# Fitting a minibinder to a DUF371 domain

How does a small helical protein grip a surface made mostly of polar, charged loops? Water already serves such groups well, so a binder must repay them for the water it displaces. That is the problem at this site on a DUF371 domain-containing protein from the TACK group.

Target sequence: MERILAYGHPNIRARHRTTMQLTKDEEISIRADCIIGVRADKSVCDLSEALKRHLLEGGGIEIEVIVGELSFAFRAEGHPELKLTNPKDLVIRKSSYIDDRTLAIRATASSAELPREMVRALRNPETELSLLISF

Starting 63-residue minibinder: GKKLAKLYRLARELAEVVGDPRAYYAAIRQYNQNKGYYSIDESIEDLEYLVREARKKKAAANQ

Structure prediction before any mutation:
């Protein structure tokens, strides 16, 4: 199991229909529809070697987004063509598009599908978000 | 350019498959909103995905 810690931001909208993203950046604009957490402690390049190996074998993963007592879970899968090299971001996608920040593809949910109560909580910069990846 | 033309074409296709012209405008709005955070290549792939899913949903509803 991998855990990534991130925080809320006033500009989090979580309205992107196909992606969910964390970033190490501290500032985002209101245009960042896919970002659900900032000041992340890990990007795709920081993932454990065991998780990277599993993803590069095309392995399936379960992802849980936890904010306080709220949780939201979904599935996605790796792919041999994942790069896992971006030093700042990680993106989970419903599509099969791969770039250097893509963690997983064929996800069963996107940022737009997060419960709105969770998204409202994430607009507070002190709110903690945990992203848990089981494989 | 060619990529932008493809994006508009896919947005029109999505609206046609869904049967709702508002889907075209929603797709274009999403693309314009996310400039700086989301590349045109990502947007094209997303629209291809959305069209494919809309076609599957329509096919399932007709069975």
């Amino acid at each position: 199991m991998e855990r990534i810690l991130a925080y809320g931001h006033p500009n989090i909208r979580a309205r992107h229909r196909t992606t969910m993203q964390l970033t190490k950046d501290e500032e985002i604009s209101i245009r960042a529809d896919c970002i659900i957490g900032v000041r992340a402690d890990k990007s795709v390049c920081d993932l454990s070697e065991a998780l990277k190996r599993h993803l590069l074998e095309g392995g399936g993963i379960e992802i849980e987004v936890i904010v306080g007592e709220l949780s939201f879970a979904f599935r996605a899968e790796g792919h041999p063509e994942l790069k896992l090299t971006n030093p700042k971001d990680l993106v989970i996608r419903k599509s099969s598009y791969i770039d250097d920040r893509t963690l997983a593809i064929r996800a069963t949910a996107s940022s737009a599908e997060l419960p709105r109560e969770m998204v409202r909580a994430l607009r507070n910069p002190e709110t903690e978000l945990s992203l848990l990846i089981s494989f | 350019g060619k990529k932008l033309a493809k994006l508009y074409r896919l947005a029109r296709e999505l609206a046609e498959v869904v049967g709702d012209p508002r889907a075209y405008y929603a797709a274009i709005r999403q693309y314009n909103q996310n400039k700086g955070y989301y590349s045109i290549d990502e947007s094209i792939e997303d629209l291809e995905y959305l069209v494919r899913e809309a076609r599957k949903k329509k096919a399932a509803a007709n069975q």

All structures and binding changes here are computed predictions, not measurements. Each mutant is compared with its parent, the best design so far, and only improvements are carried forward. Residues belong to the binder unless identified as the target's.

## Helix 3 and the loop before it

Could E42->Q with E45->W boost affinity? No, binding likely falls. E42 forms salt bridges with target R93 and R101, which neutral glutamine cannot reproduce, and both glutamates rest against target Y97. The mutant cannot be placed reliably, so lost charge pairing is only a plausible cause.

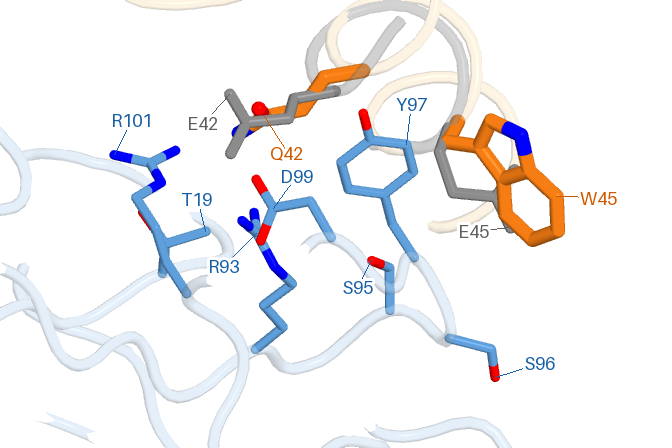
E42->Q and E45->W near target R93, Y97 and R101, with old side chains gray, new ones orange and target residues blue. Throughout, dashed lines are the polar contacts of just the one model drawn; the text counts only contacts that most of the models share.

What is the predicted effect of Q33->E, N34->L and Y37->Q? Strongly negative. In the parent, Q33 hydrogen-bonds to the target backbone, N34 bonds to target D33, and Y37 lies across target S29, R31, A32 and I35. The new arrangement is uncertain, but leucine lacks the amide and glutamine the ring.

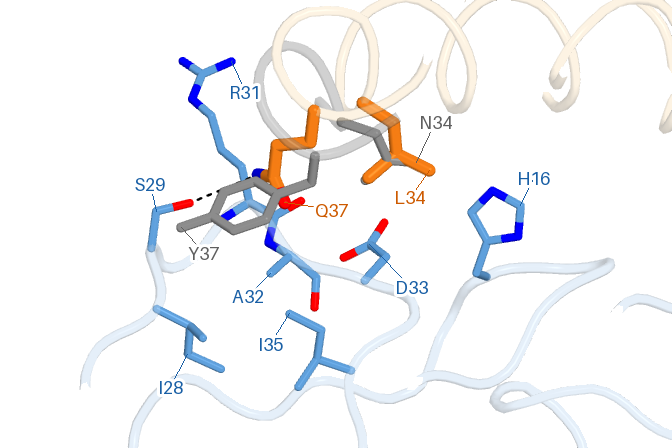
Y37->Q and N34->L near target S29, D33 and I35.

Do N34->Q, Y38->T and Y49->W make a stronger binder or a weaker one? A weaker one, by prediction. Y38 touches target H16 and T19, while Y49 meets target T18, K94 and S95. Resizing three contacting side chains may spoil the fit, though no dependable structure shows how.

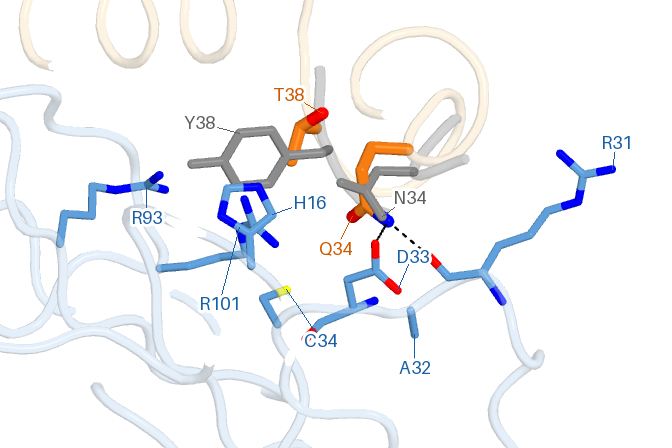
N34->Q and Y38->T near target H16 and D33.

Do K35->H, D41->V and D46->A weaken binding? Yes, they are expected to. K35 only grazes target R31, D41 leans on target Y97, and D46 hydrogen-bonds to target T18. Alanine cannot keep that bond, although the mutant's own contacts are unresolved.

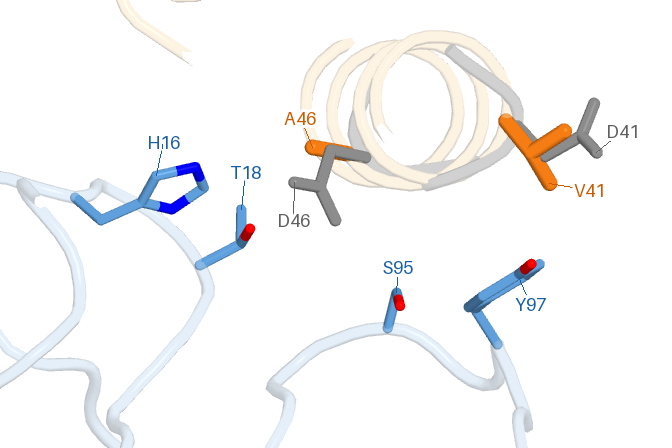
D46->A and D41->V, overlaid on the parent's pose, near target T18 and Y97.

## Around the binder's loop

Do Q33->N and Y38->L affect binding? They seem to: predicted binding improves, and this mutant becomes the parent. L38 keeps contact with target H16 and exchanges target T19 for C34, perhaps a better seat for a compact hydrophobic group. N33 still touches target R31 but loses the hydrogen bonds of Q33, so the contacts do not fully explain the gain.

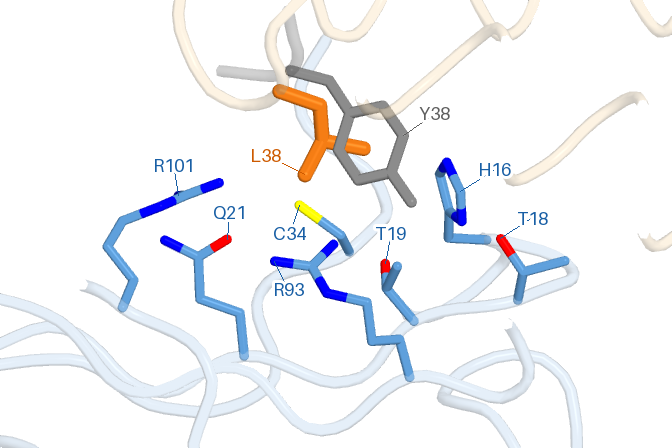
Y38->L among target H16, T19 and C34.

Following L14->A and Y37->F, how does the mutant compare with its parent? It is predicted to bind far worse. F37 keeps the ring's packing but lacks the hydroxyl, and the hydrogen bond to the backbone of target S29 disappears. That bond probably matters, although shrinking L14, which scarcely reaches the target, could also loosen the binder's fold.

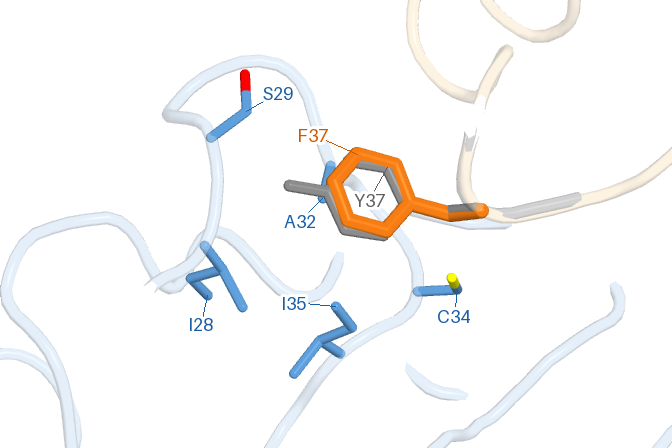
Y37->F beside target S29, A32 and I35.

## Along helix 3 and its neighbors

Could N32->G, E45->N and Y49->R strengthen binding? No, predicted binding drops sharply. N32 contributes little contact and E45 rests on target Y97, while Y49 lies against target K94, where arginine could meet repulsion. Without a trustworthy model of the complex, this remains conjecture.

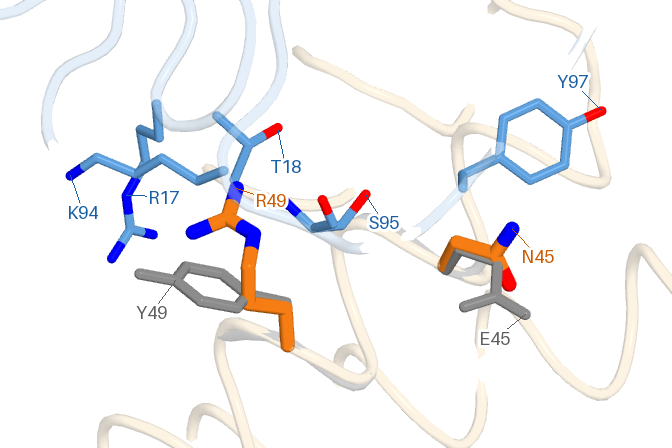
Y49->R and E45->N, overlaid on the parent's pose, near target K94 and Y97.

What is the computed effect of G36->E with E45->V? Positive, so both are kept. E36 brushes target S29, and V45 stays against target Y97, whose ring may prefer a nonpolar neighbor. N34 also regains packing against target D33. Either substitution could be responsible.

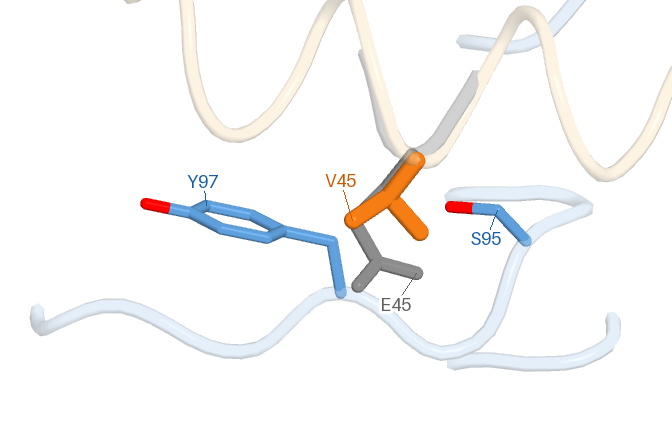
E45->V beside target S95 and Y97.

Is the mutant with Y37->M and Y49->Q stronger or weaker? Much weaker, by prediction. Of the tyrosine's many target contacts, M37 retains only A32, with no hydrogen bonds, and Q49 loses target T18. A new salt bridge from E53 to target K94 apparently cannot compensate.

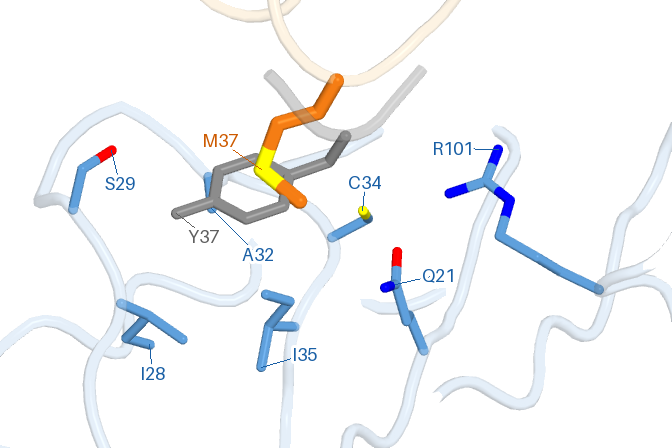
Y37->M near target S29, A32 and I35.

Do A26->V, D46->A and L50->M weaken binding? Yes, in the model they do. Positions 26 and 50 keep much the same contacts, whereas A46 gives up hydrogen bonds to target T18 and S95. The missing carboxylate is the likeliest cause, though it is not tested alone.

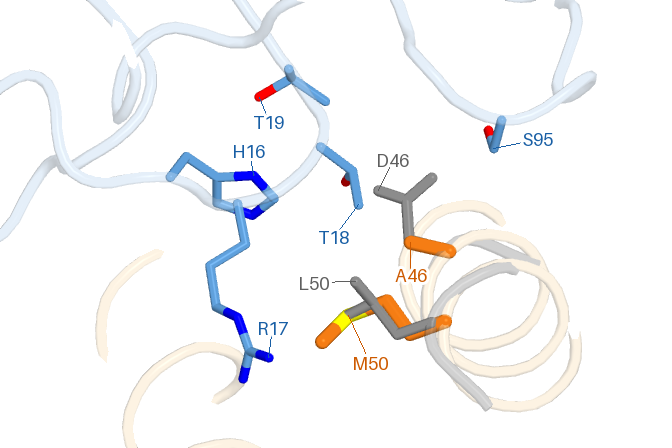
D46->A and L50->M near target R17, T18 and S95.

Do N34->E, L38->F and D41->N alter predicted binding? They don't appear to, and the parent stays. Position 34 switches its hydrogen bonding from target D33 to target H16, F38 adds contact with target T19, and N41 nearly loses target Y97. Gains and losses may cancel.

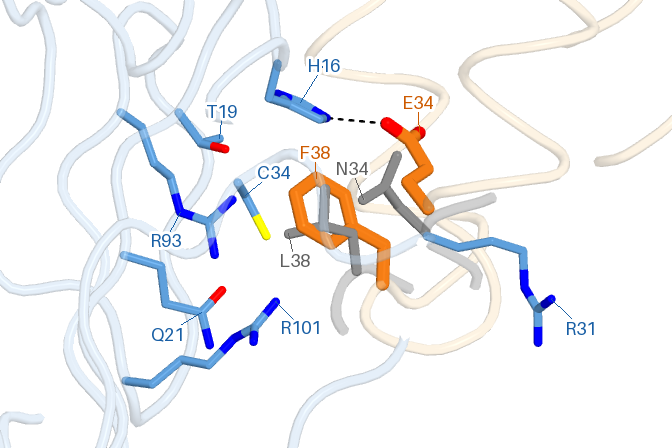
L38->F and N34->E near target H16, T19 and C34.

## Helices 2 and 3 and the loop between

After A23->E, V45->A and L50->M, how does binding compare? It is predicted to be better, and all three pass into the parent. Where alanine has no lasting contact, E23 forms a salt bridge with target R17. A45 and M50 keep their predecessors' partners, making the new charge pair an attractive but unproven explanation.

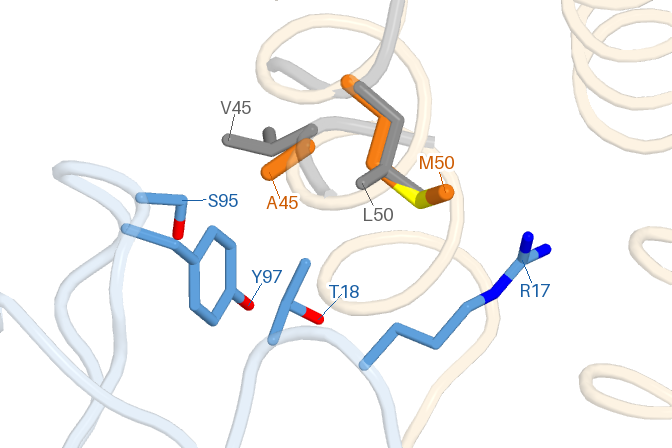
L50->M and V45->A near target R17, T18 and Y97.

Could A45->D with Y49->F raise affinity? No, predicted binding stays level, and neither is kept. D45 adds a hydrogen bond to target S95, while D46 loses packing against target T18. F49 preserves the tyrosine's contacts, suggesting that this hydroxyl is dispensable.

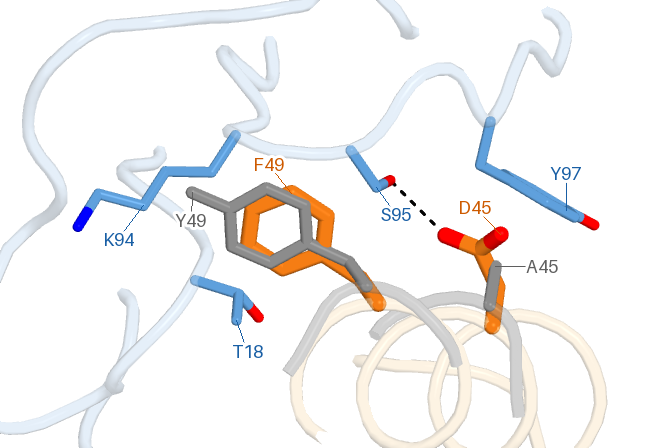
Y49->F and A45->D near target T18, K94, S95 and Y97.

What is the modelled effect of E23->P, Y37->P and L38->F? Strongly negative. The salt bridge to target R17 disappears, as does nearly everything Y37 provides. Proline also lacks a backbone NH and can distort a helix. F38 reaches target T19, seemingly too little to offset this.

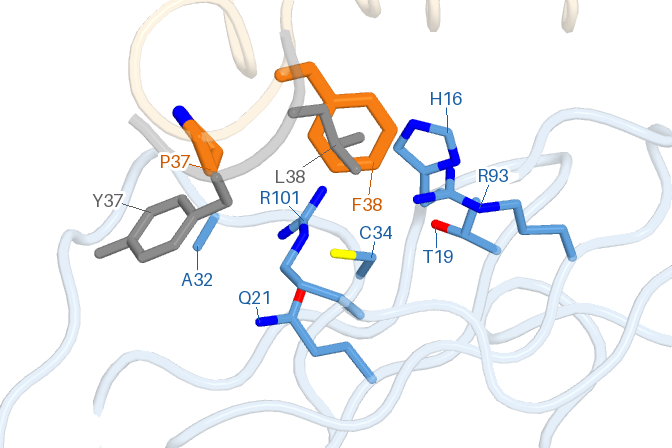
L38->F and Y37->P near target H16, A32 and R101.

Do A27->Y, Y37->A and E42->G yield a stronger binder or a weaker one? A far weaker one is predicted. A37 keeps only its backbone hydrogen bond to target R101, G42 loses the salt bridges to target R93 and R101, and Y27 finds no stable partner.

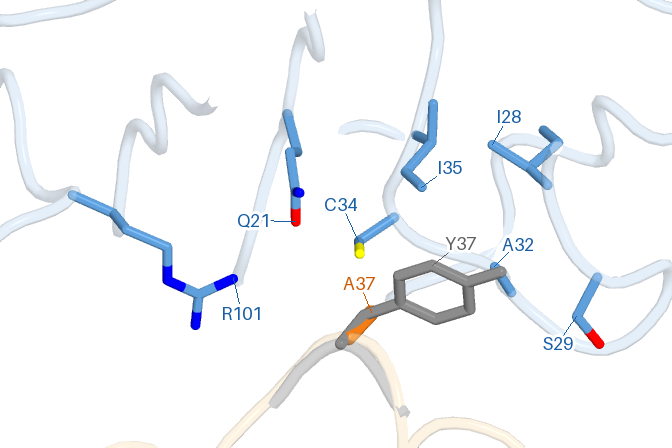
Y37->A near target S29, I35 and R101.

Do E23->W and A26->V weaken binding? Yes, according to the prediction. Both new side chains press against target R17, but the salt bridge is gone. Charge pairing may suit this arginine better than nonpolar contact, though V26 could carry its own cost.

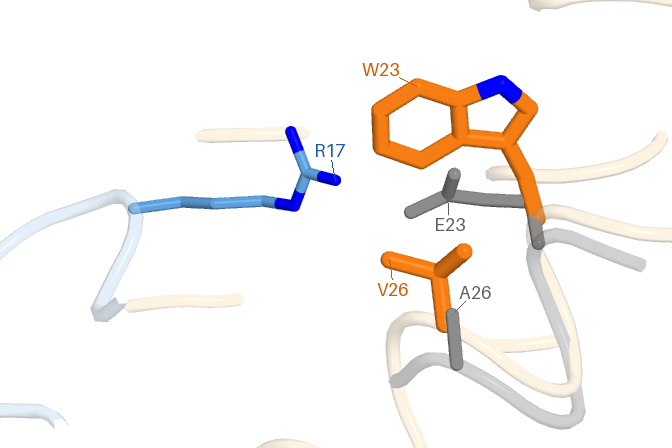
E23->W and A26->V beside target R17.

Do N32->E and M50->L change predicted binding? Apparently not, so the parent stands. E32 skims target R31, and L50 keeps target T18 while losing target R17. Added contacts from Y37 to target S29 and R31 may balance that loss.

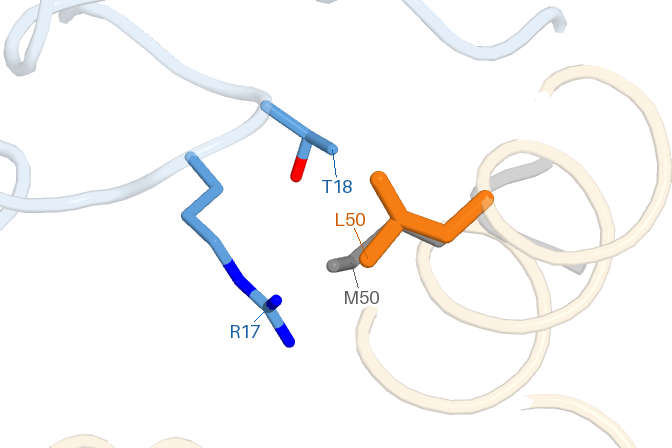
M50->L beside target R17 and T18.

## The whole interface

The best design carries A23->E, Q33->N, G36->E, Y38->L, E45->A and L50->M. Its interface is confidently modelled, and it is predicted to bind far better than the start.

Its sequence: GKKLAKLYRLARELAEVVGDPREYYAAIRQYNNNKEYLSIDESIADLEYMVREARKKKAAANQ

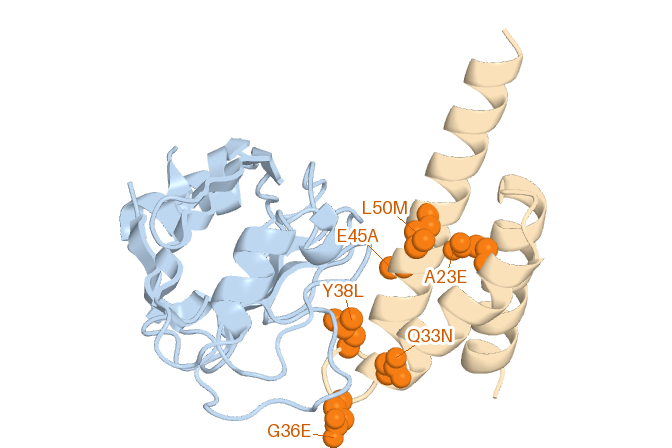
The final complex, with the target pale blue, the binder pale orange and side chains that differ from the start as orange spheres.

What does this target want? Because substitutions always come in groups, each preference is an inference. Above all, the predictions favor tyrosine at position 37, with its ring against target A32, C34 and I35 and its hydroxyl bonded to the backbone of target S29. Every mutant replacing it fares far worse.

They also favor well-placed carboxylates: E23 for target R17, E42 for target R93 and R101, and D46 for target T18. For packing, they accept leucine or phenylalanine at 38, tyrosine or phenylalanine at 49, methionine or leucine at 50, and a small side chain at 45. They argue against removing those acids, putting proline at contact positions, or trading the rings at 37 and 49 for flexible side chains.